# Shaping a minibinder against signal peptidase I

The target is signal peptidase I from Actinomycetota, or possibly one domain of it: MSKFGRFGLVAVAGESMEPTFLNGDWLLVIWGAALKATNAVVIEREDRPGVFLVKRITRIENGKYWVEGDNKNRSTDSRTWGTLDEKEIVARVILRVRKGR

The starting binder has 72 residues: EEEEEELGEVRLRDRNGNRLRIRIRRTDGRTSAVVRYESRDGEVEEREYPAPKTPPIALFRLPFPFDALEPE

The binder's fifth strand and the loop after it pair, backbone to backbone, with the target between Gly5 and Ala11. Side chains from its other strands cover target Leu9, Trp26, Leu95 and Val97. All structures and binding effects described here are computed predictions rather than measurements.

Each candidate is compared with the parent sequence, meaning the best design so far. Residues belong to the binder unless labelled as the target's.

## The pairing strand

Leu59, on the fifth strand, rests against target Trp31 and Phe52. Is L59I a gain-of-affinity mutation?

Result: No, predicted affinity is essentially unchanged, and the parent stays. Ile59 keeps both contacts and adds target Val10, suggesting that this hydrophobic patch accepts either shape.

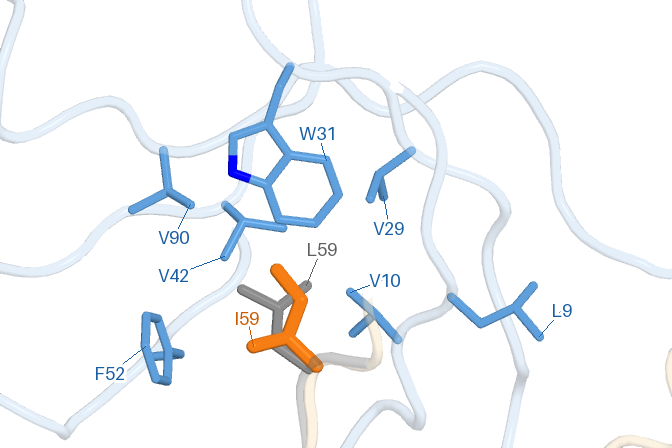
L59I near target Val10, Trp31 and Phe52, with the old side chain gray, the new one orange and target residues blue. Dashes in these pictures mark polar contacts in a single prediction; the description keeps to bonds found in a majority of the models.

Tyr49 touches target Trp26, while Ile57 meets target Val12, Ala13, Phe52 and Leu53. Ala58 pairs with target Ala11. Arg61 lies against target Phe4 and Trp31 and hydrogen-bonds to the backbone of target Gly5. Does Y49W+I57V+A58V+R61E make a better, worse or equivalent binder?

Result: A far worse binder, by prediction. Trp49 has no stable contact, Val57 moves to target Val10, and Val58 pairs with target Leu9. Glu61 forms a salt bridge with target Arg6. The strand appears to have slipped out of register, though no single mutation can be blamed.

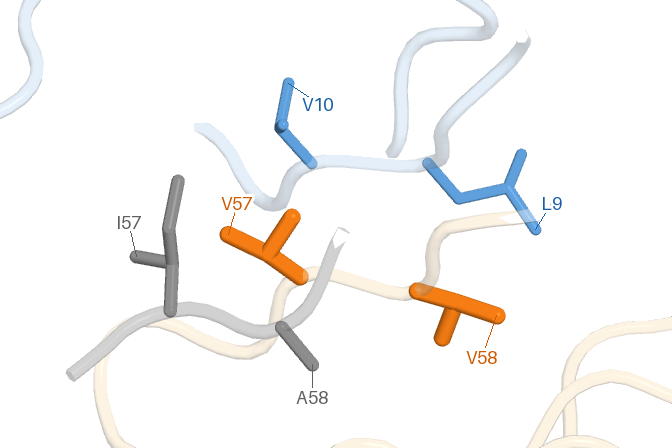
I57V and A58V beside target Leu9 and Val10, with the old binder laid onto the new pose.

## The sheet over target Leu9 and Trp26

Ile24, on the second strand, contacts target Trp26 and Val97. Could I24M give the binder a tighter hold?

Result: No, the modelled hold is looser. Met24 reaches the same partners, while Leu62 loses its backbone bond to target Gly5. Flexible methionine may support the sheet less well than branched isoleucine.

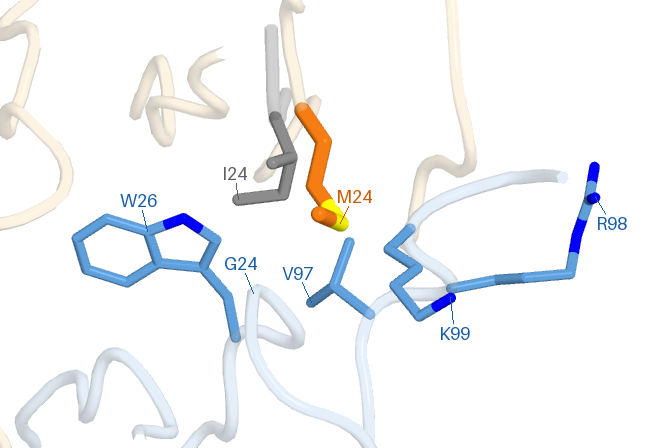
I24M among target Gly24, Trp26 and Val97.

Val35, on the third strand, only grazes target Leu9. Is V35L likely to gain or lose affinity?

Result: Likely neither; predicted affinity holds, and Val35 stays. Leu35 and Phe60 now press against target Leu9, but Ile22 lets go of it, so the packing may simply be redistributed.

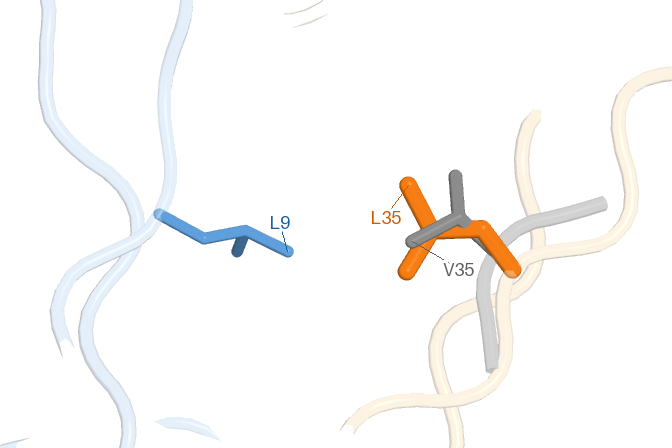
V35L next to target Leu9.

Phe60, on the fifth strand, pairs its backbone with target Leu9 and sets its ring against target Trp26. Is F60L affinity-enhancing, affinity-reducing or neutral?

Result: Affinity-reducing, as computed. Leu60 keeps both interactions, but Tyr49 leaves target Trp26 and Leu62 loses its bond to target Gly5. The larger ring may help organize the packing around the tryptophan.

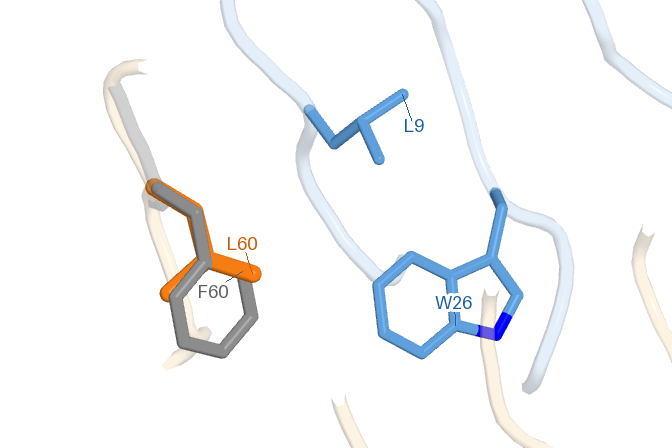
F60L with target Leu9 and Trp26.

## The paired edges and neighboring loops

Ala58 meets the target through its backbone bond to target Ala11. Imagine a binder that differs from the parent only by A58R: how would its affinity compare?

Result: Higher predicted affinity, and A58R enters the parent sequence. The contacts do not explain the gain. Arg58 only brushes target Leu9, Val10 and Ala11, the backbone bond is gone, and Ile57 loses target Val12.

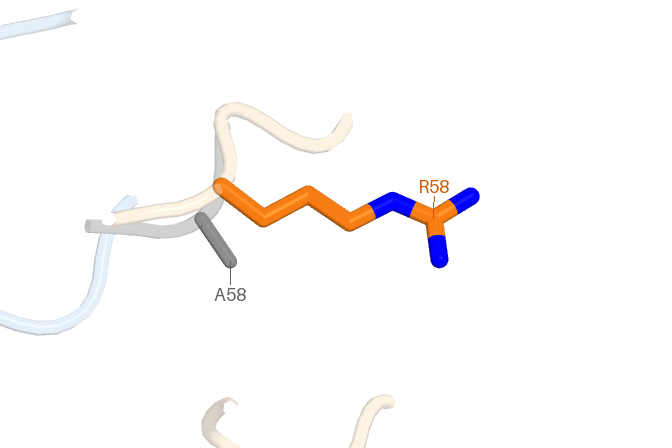
A58R, with no target residue close enough to be drawn.

Glu9, on the first strand, shares a backbone hydrogen bond with target Arg98. Is E9R a gain-of-affinity mutation?

Result: No, computed affinity is about the same, and Glu9 stays. Arg9 keeps the bond, and Leu12 picks up target Leu28. The charge reversal is probably tolerated because this contact runs through the backbone.

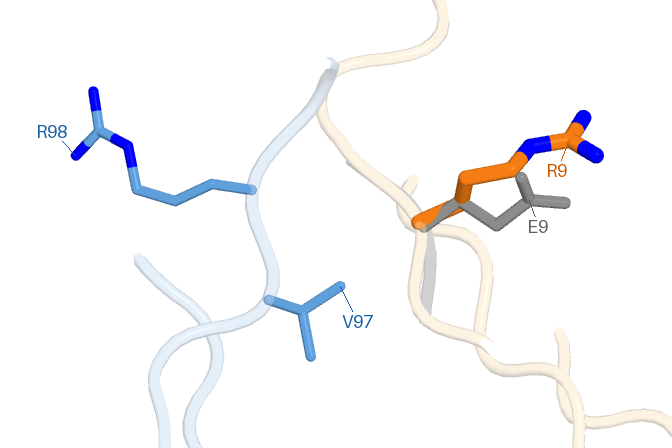
E9R beside target Val97 and Arg98.

Thr31 hydrogen-bonds to target Trp26, and Arg58 skims the target strand. Phe60 engages target Leu9 and Trp26, while Arg61 holds target Phe4, Gly5 and Trp31. Is T31E+R58V+F60Y+R61P a better, worse or equivalent binder?

Result: A far worse binder in the prediction. Val58 and Tyr60 behave much like their predecessors, but Glu31 loses the hydrogen bond, Pro61 retains only target Trp31, and Leu62 releases target Gly5. The missing bonds plausibly outweigh new packing by Leu12, Pro52 and Pro55.

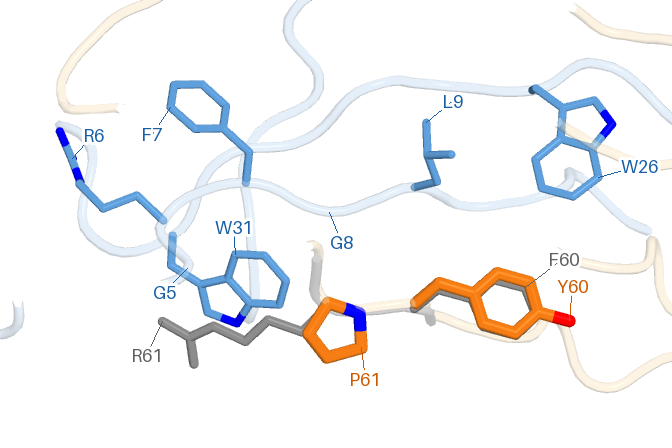
R61P and F60Y near target Gly5, Leu9, Trp26 and Trp31.

Glu6 lightly touches target Lys99, and Phe66 leans on target Phe7. Phe60 and Arg61 have the parent contacts just described. Could E6I+F60Y+R61P+F66L tighten the hold?

Result: No, a looser hold is predicted. Ile6, Tyr60 and Leu66 keep the same partners, but Pro61 again meets only target Trp31. Hydrogen bonds from Thr31 to target Trp26 and from Asp67 to target Arg6 also vanish. Those losses may explain the decline, without singling out a mutation.

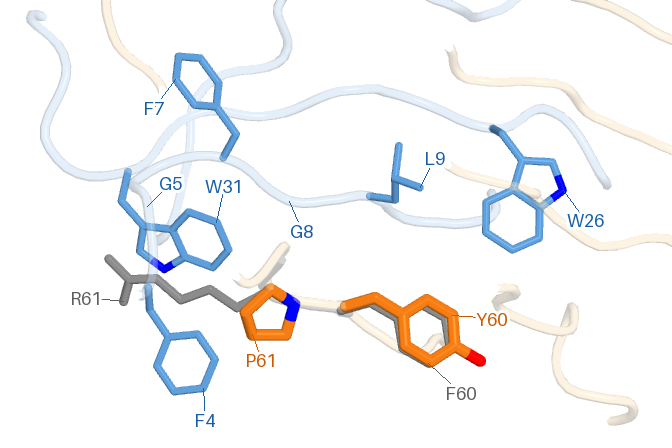
F60Y and R61P with target Phe4, Gly5, Leu9, Trp26 and Trp31.

In the parent, Ile57 sits in a loop against target Val10, Ala13 and Phe52, and Ala68 grazes target Phe7. Arg58 makes only glancing contact, while Arg61 bonds to target Gly5. Is I57T+R58V+R61P+A68S likely to gain or lose affinity?

Result: It is predicted to lose affinity. Thr57 bonds to the backbone of target Ala13, Val58 pairs with target Ala11, and Ser68 stays peripheral. Pro61 lacks the bond to target Gly5. Giving up both arginines may cost more than the new bonds return.

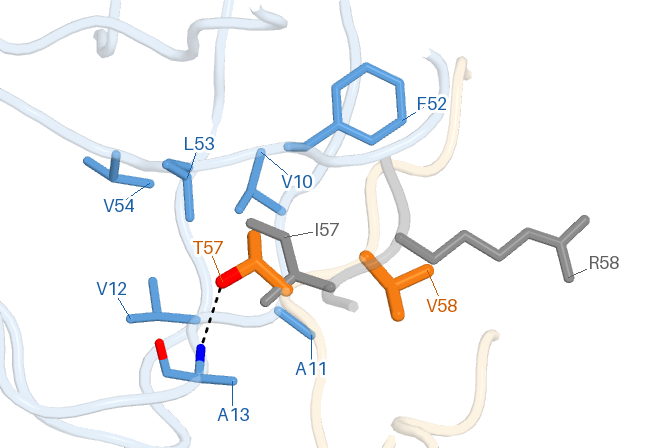
I57T and R58V near target Ala11, Ala13 and Phe52.

Arg61 both packs against target Phe4 and Trp31 and bonds to target Gly5. Is R61P alone affinity-enhancing, affinity-reducing or neutral?

Result: Affinity-reducing in the model. Pro61 keeps the packing, but neither it nor Leu62 bonds to target Gly5. Proline has no hydrogen-bond donor and restricts the backbone, which probably also burdens the earlier combinations containing it.

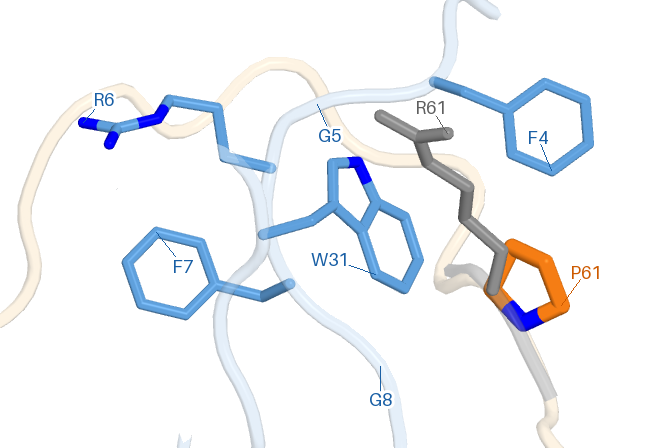
R61P beside target Phe4, Gly5 and Trp31.

In the loops, Asn16 and Asp28 make no lasting target contact, Pro56 touches target Val51, and Ile57 meets target Val10, Ala13 and Phe52. How would the affinity of N16R+D28R+P56R+I57T compare with the parent's?

Result: Higher predicted affinity, and this candidate becomes the parent sequence. Thr57 bonds to the backbone of target Ala13 while keeping target Phe52, and Arg58 now pairs with target Ala11. Arg56 only brushes the target, and Arg16 and Arg28 find no steady partner. Better hydrogen bonding at this end of the strand is a plausible cause, but I57T also appears in a losing candidate and is never tested alone.

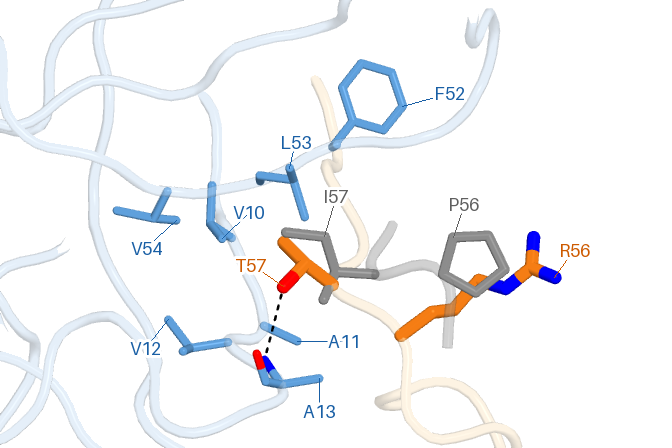
I57T and P56R near target Ala11, Ala13 and Phe52.

Glu9 pairs with target Arg98, and Ala51 just reaches target Ala11 and Trp26. Arg61 engages target Gly5 and Trp31, and Asp67 has a backbone hydrogen bond with target Arg6. Is E9T+A51I+R61V+D67Q a gain-of-affinity combination?

Result: No, it sharply reduces predicted affinity. Ile51 settles onto target Ala11 and Trp26, Gln67 meets target Phe4, and Val61 keeps target Trp31. However, the hydrogen bonds just named disappear, as does that from Thr31 to target Trp26. Extra packing seems a poor exchange for them.

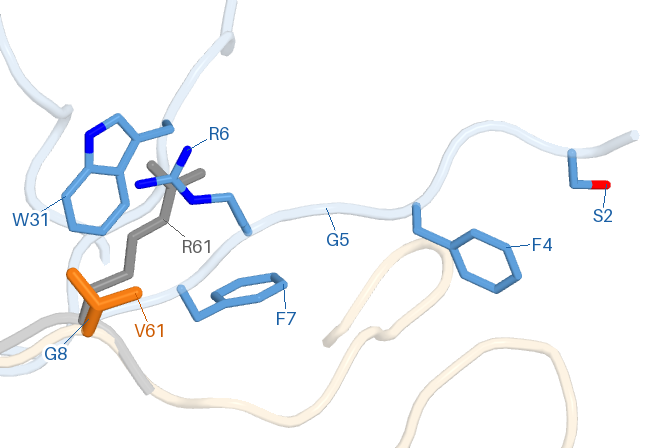
R61V with target Gly5, Arg6 and Trp31.

## Around the amino termini

Leu62, just past the fifth strand, pairs with the backbone of target Phe7 and nestles against target Phe7, Gly8 and Leu9. Does L62K make a better, worse or equivalent binder?

Result: A far worse binder, as modelled. Lys62 has no stable contact. Although Pro63 gains target Leu9, Arg61 loses its bond to target Gly5, Phe66 leaves target Phe7, and Asp67 releases target Arg6. A charge is costly to bury, and its exclusion from this hydrophobic site probably unseats the loop.

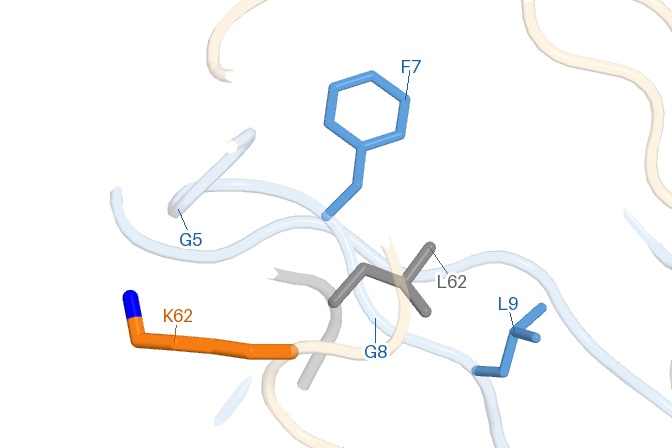
L62K near target Phe7, Gly8 and Leu9.

Glu3, near the start of the binder, has no consistent target contact. Could E3L give a tighter hold?

Result: No, the predicted hold stays similar, and the parent is kept. Leu3 finds no partner either, so the change probably falls outside the interface.

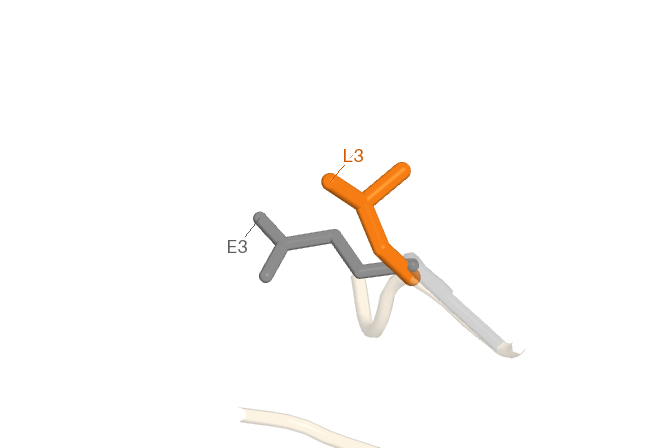
E3L, with no target residue near enough to be drawn.

Arg61 still bonds to target Gly5 and lies against target Trp31. Is R61L likely to gain or lose affinity?

Result: It is expected to lose affinity. Leu61 contacts target Phe4 and Trp31, but its side chain cannot donate a hydrogen bond. Since leucine fits a strand more readily than proline, the missing bond looks like their shared problem.

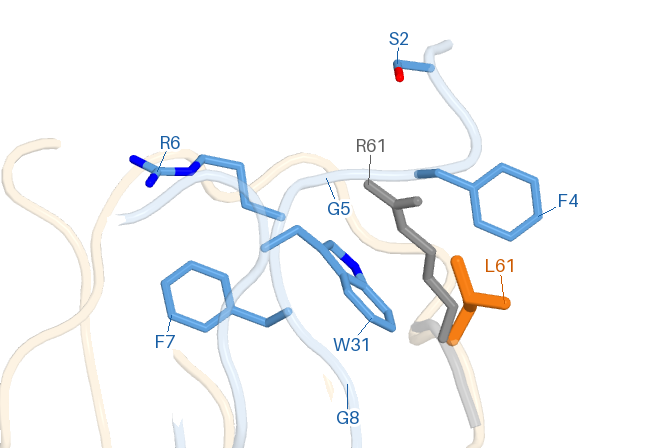
R61L beside target Phe4, Gly5 and Trp31.

## The whole interface

The best design carries N16R+D28R+P56R+I57T+A58R. It is predicted to bind far better than the start, with a confidently modelled interface.

Its sequence is: EEEEEELGEVRLRDRRGNRLRIRIRRTRGRTSAVVRYESRDGEVEEREYPAPKTPRTRLFRLPFPFDALEPE

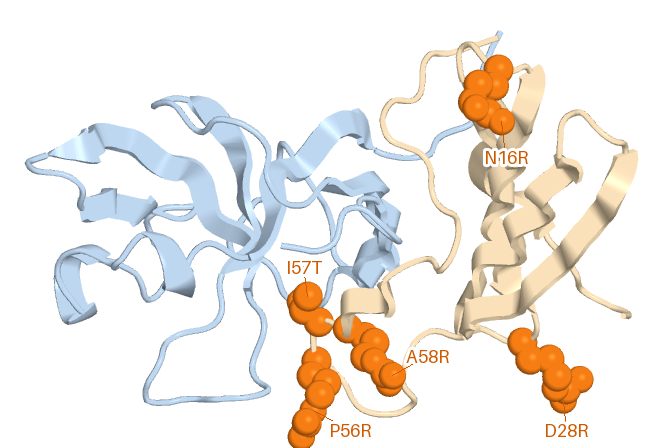
The final complex, with the target pale blue, the binder pale orange and side chains that differ from the start as orange spheres.

The predictions favor a binder that pairs a strand along target Phe7 to Ala11 and covers the neighboring hydrophobic surface. Single mutations support a nonpolar leucine at 62, an aromatic ring at 60, a branched isoleucine at 24, and an arginine at 61 that both packs and donates a hydrogen bond. Arginine is also preferred to alanine at 58, for reasons the contacts leave open.

Small hydrogen-bonding side chains appear to suit positions 31 and 57, facing target Trp26 and Ala13, though that evidence comes only from combinations. Positions 35 and 59 tolerate the conservative hydrophobic swaps tried, and 3 and 9 accept larger changes. The predictions argue against placing a charge at 62, replacing Arg61, shifting the strand's register, or trading the interface's hydrogen bonds for extra packing.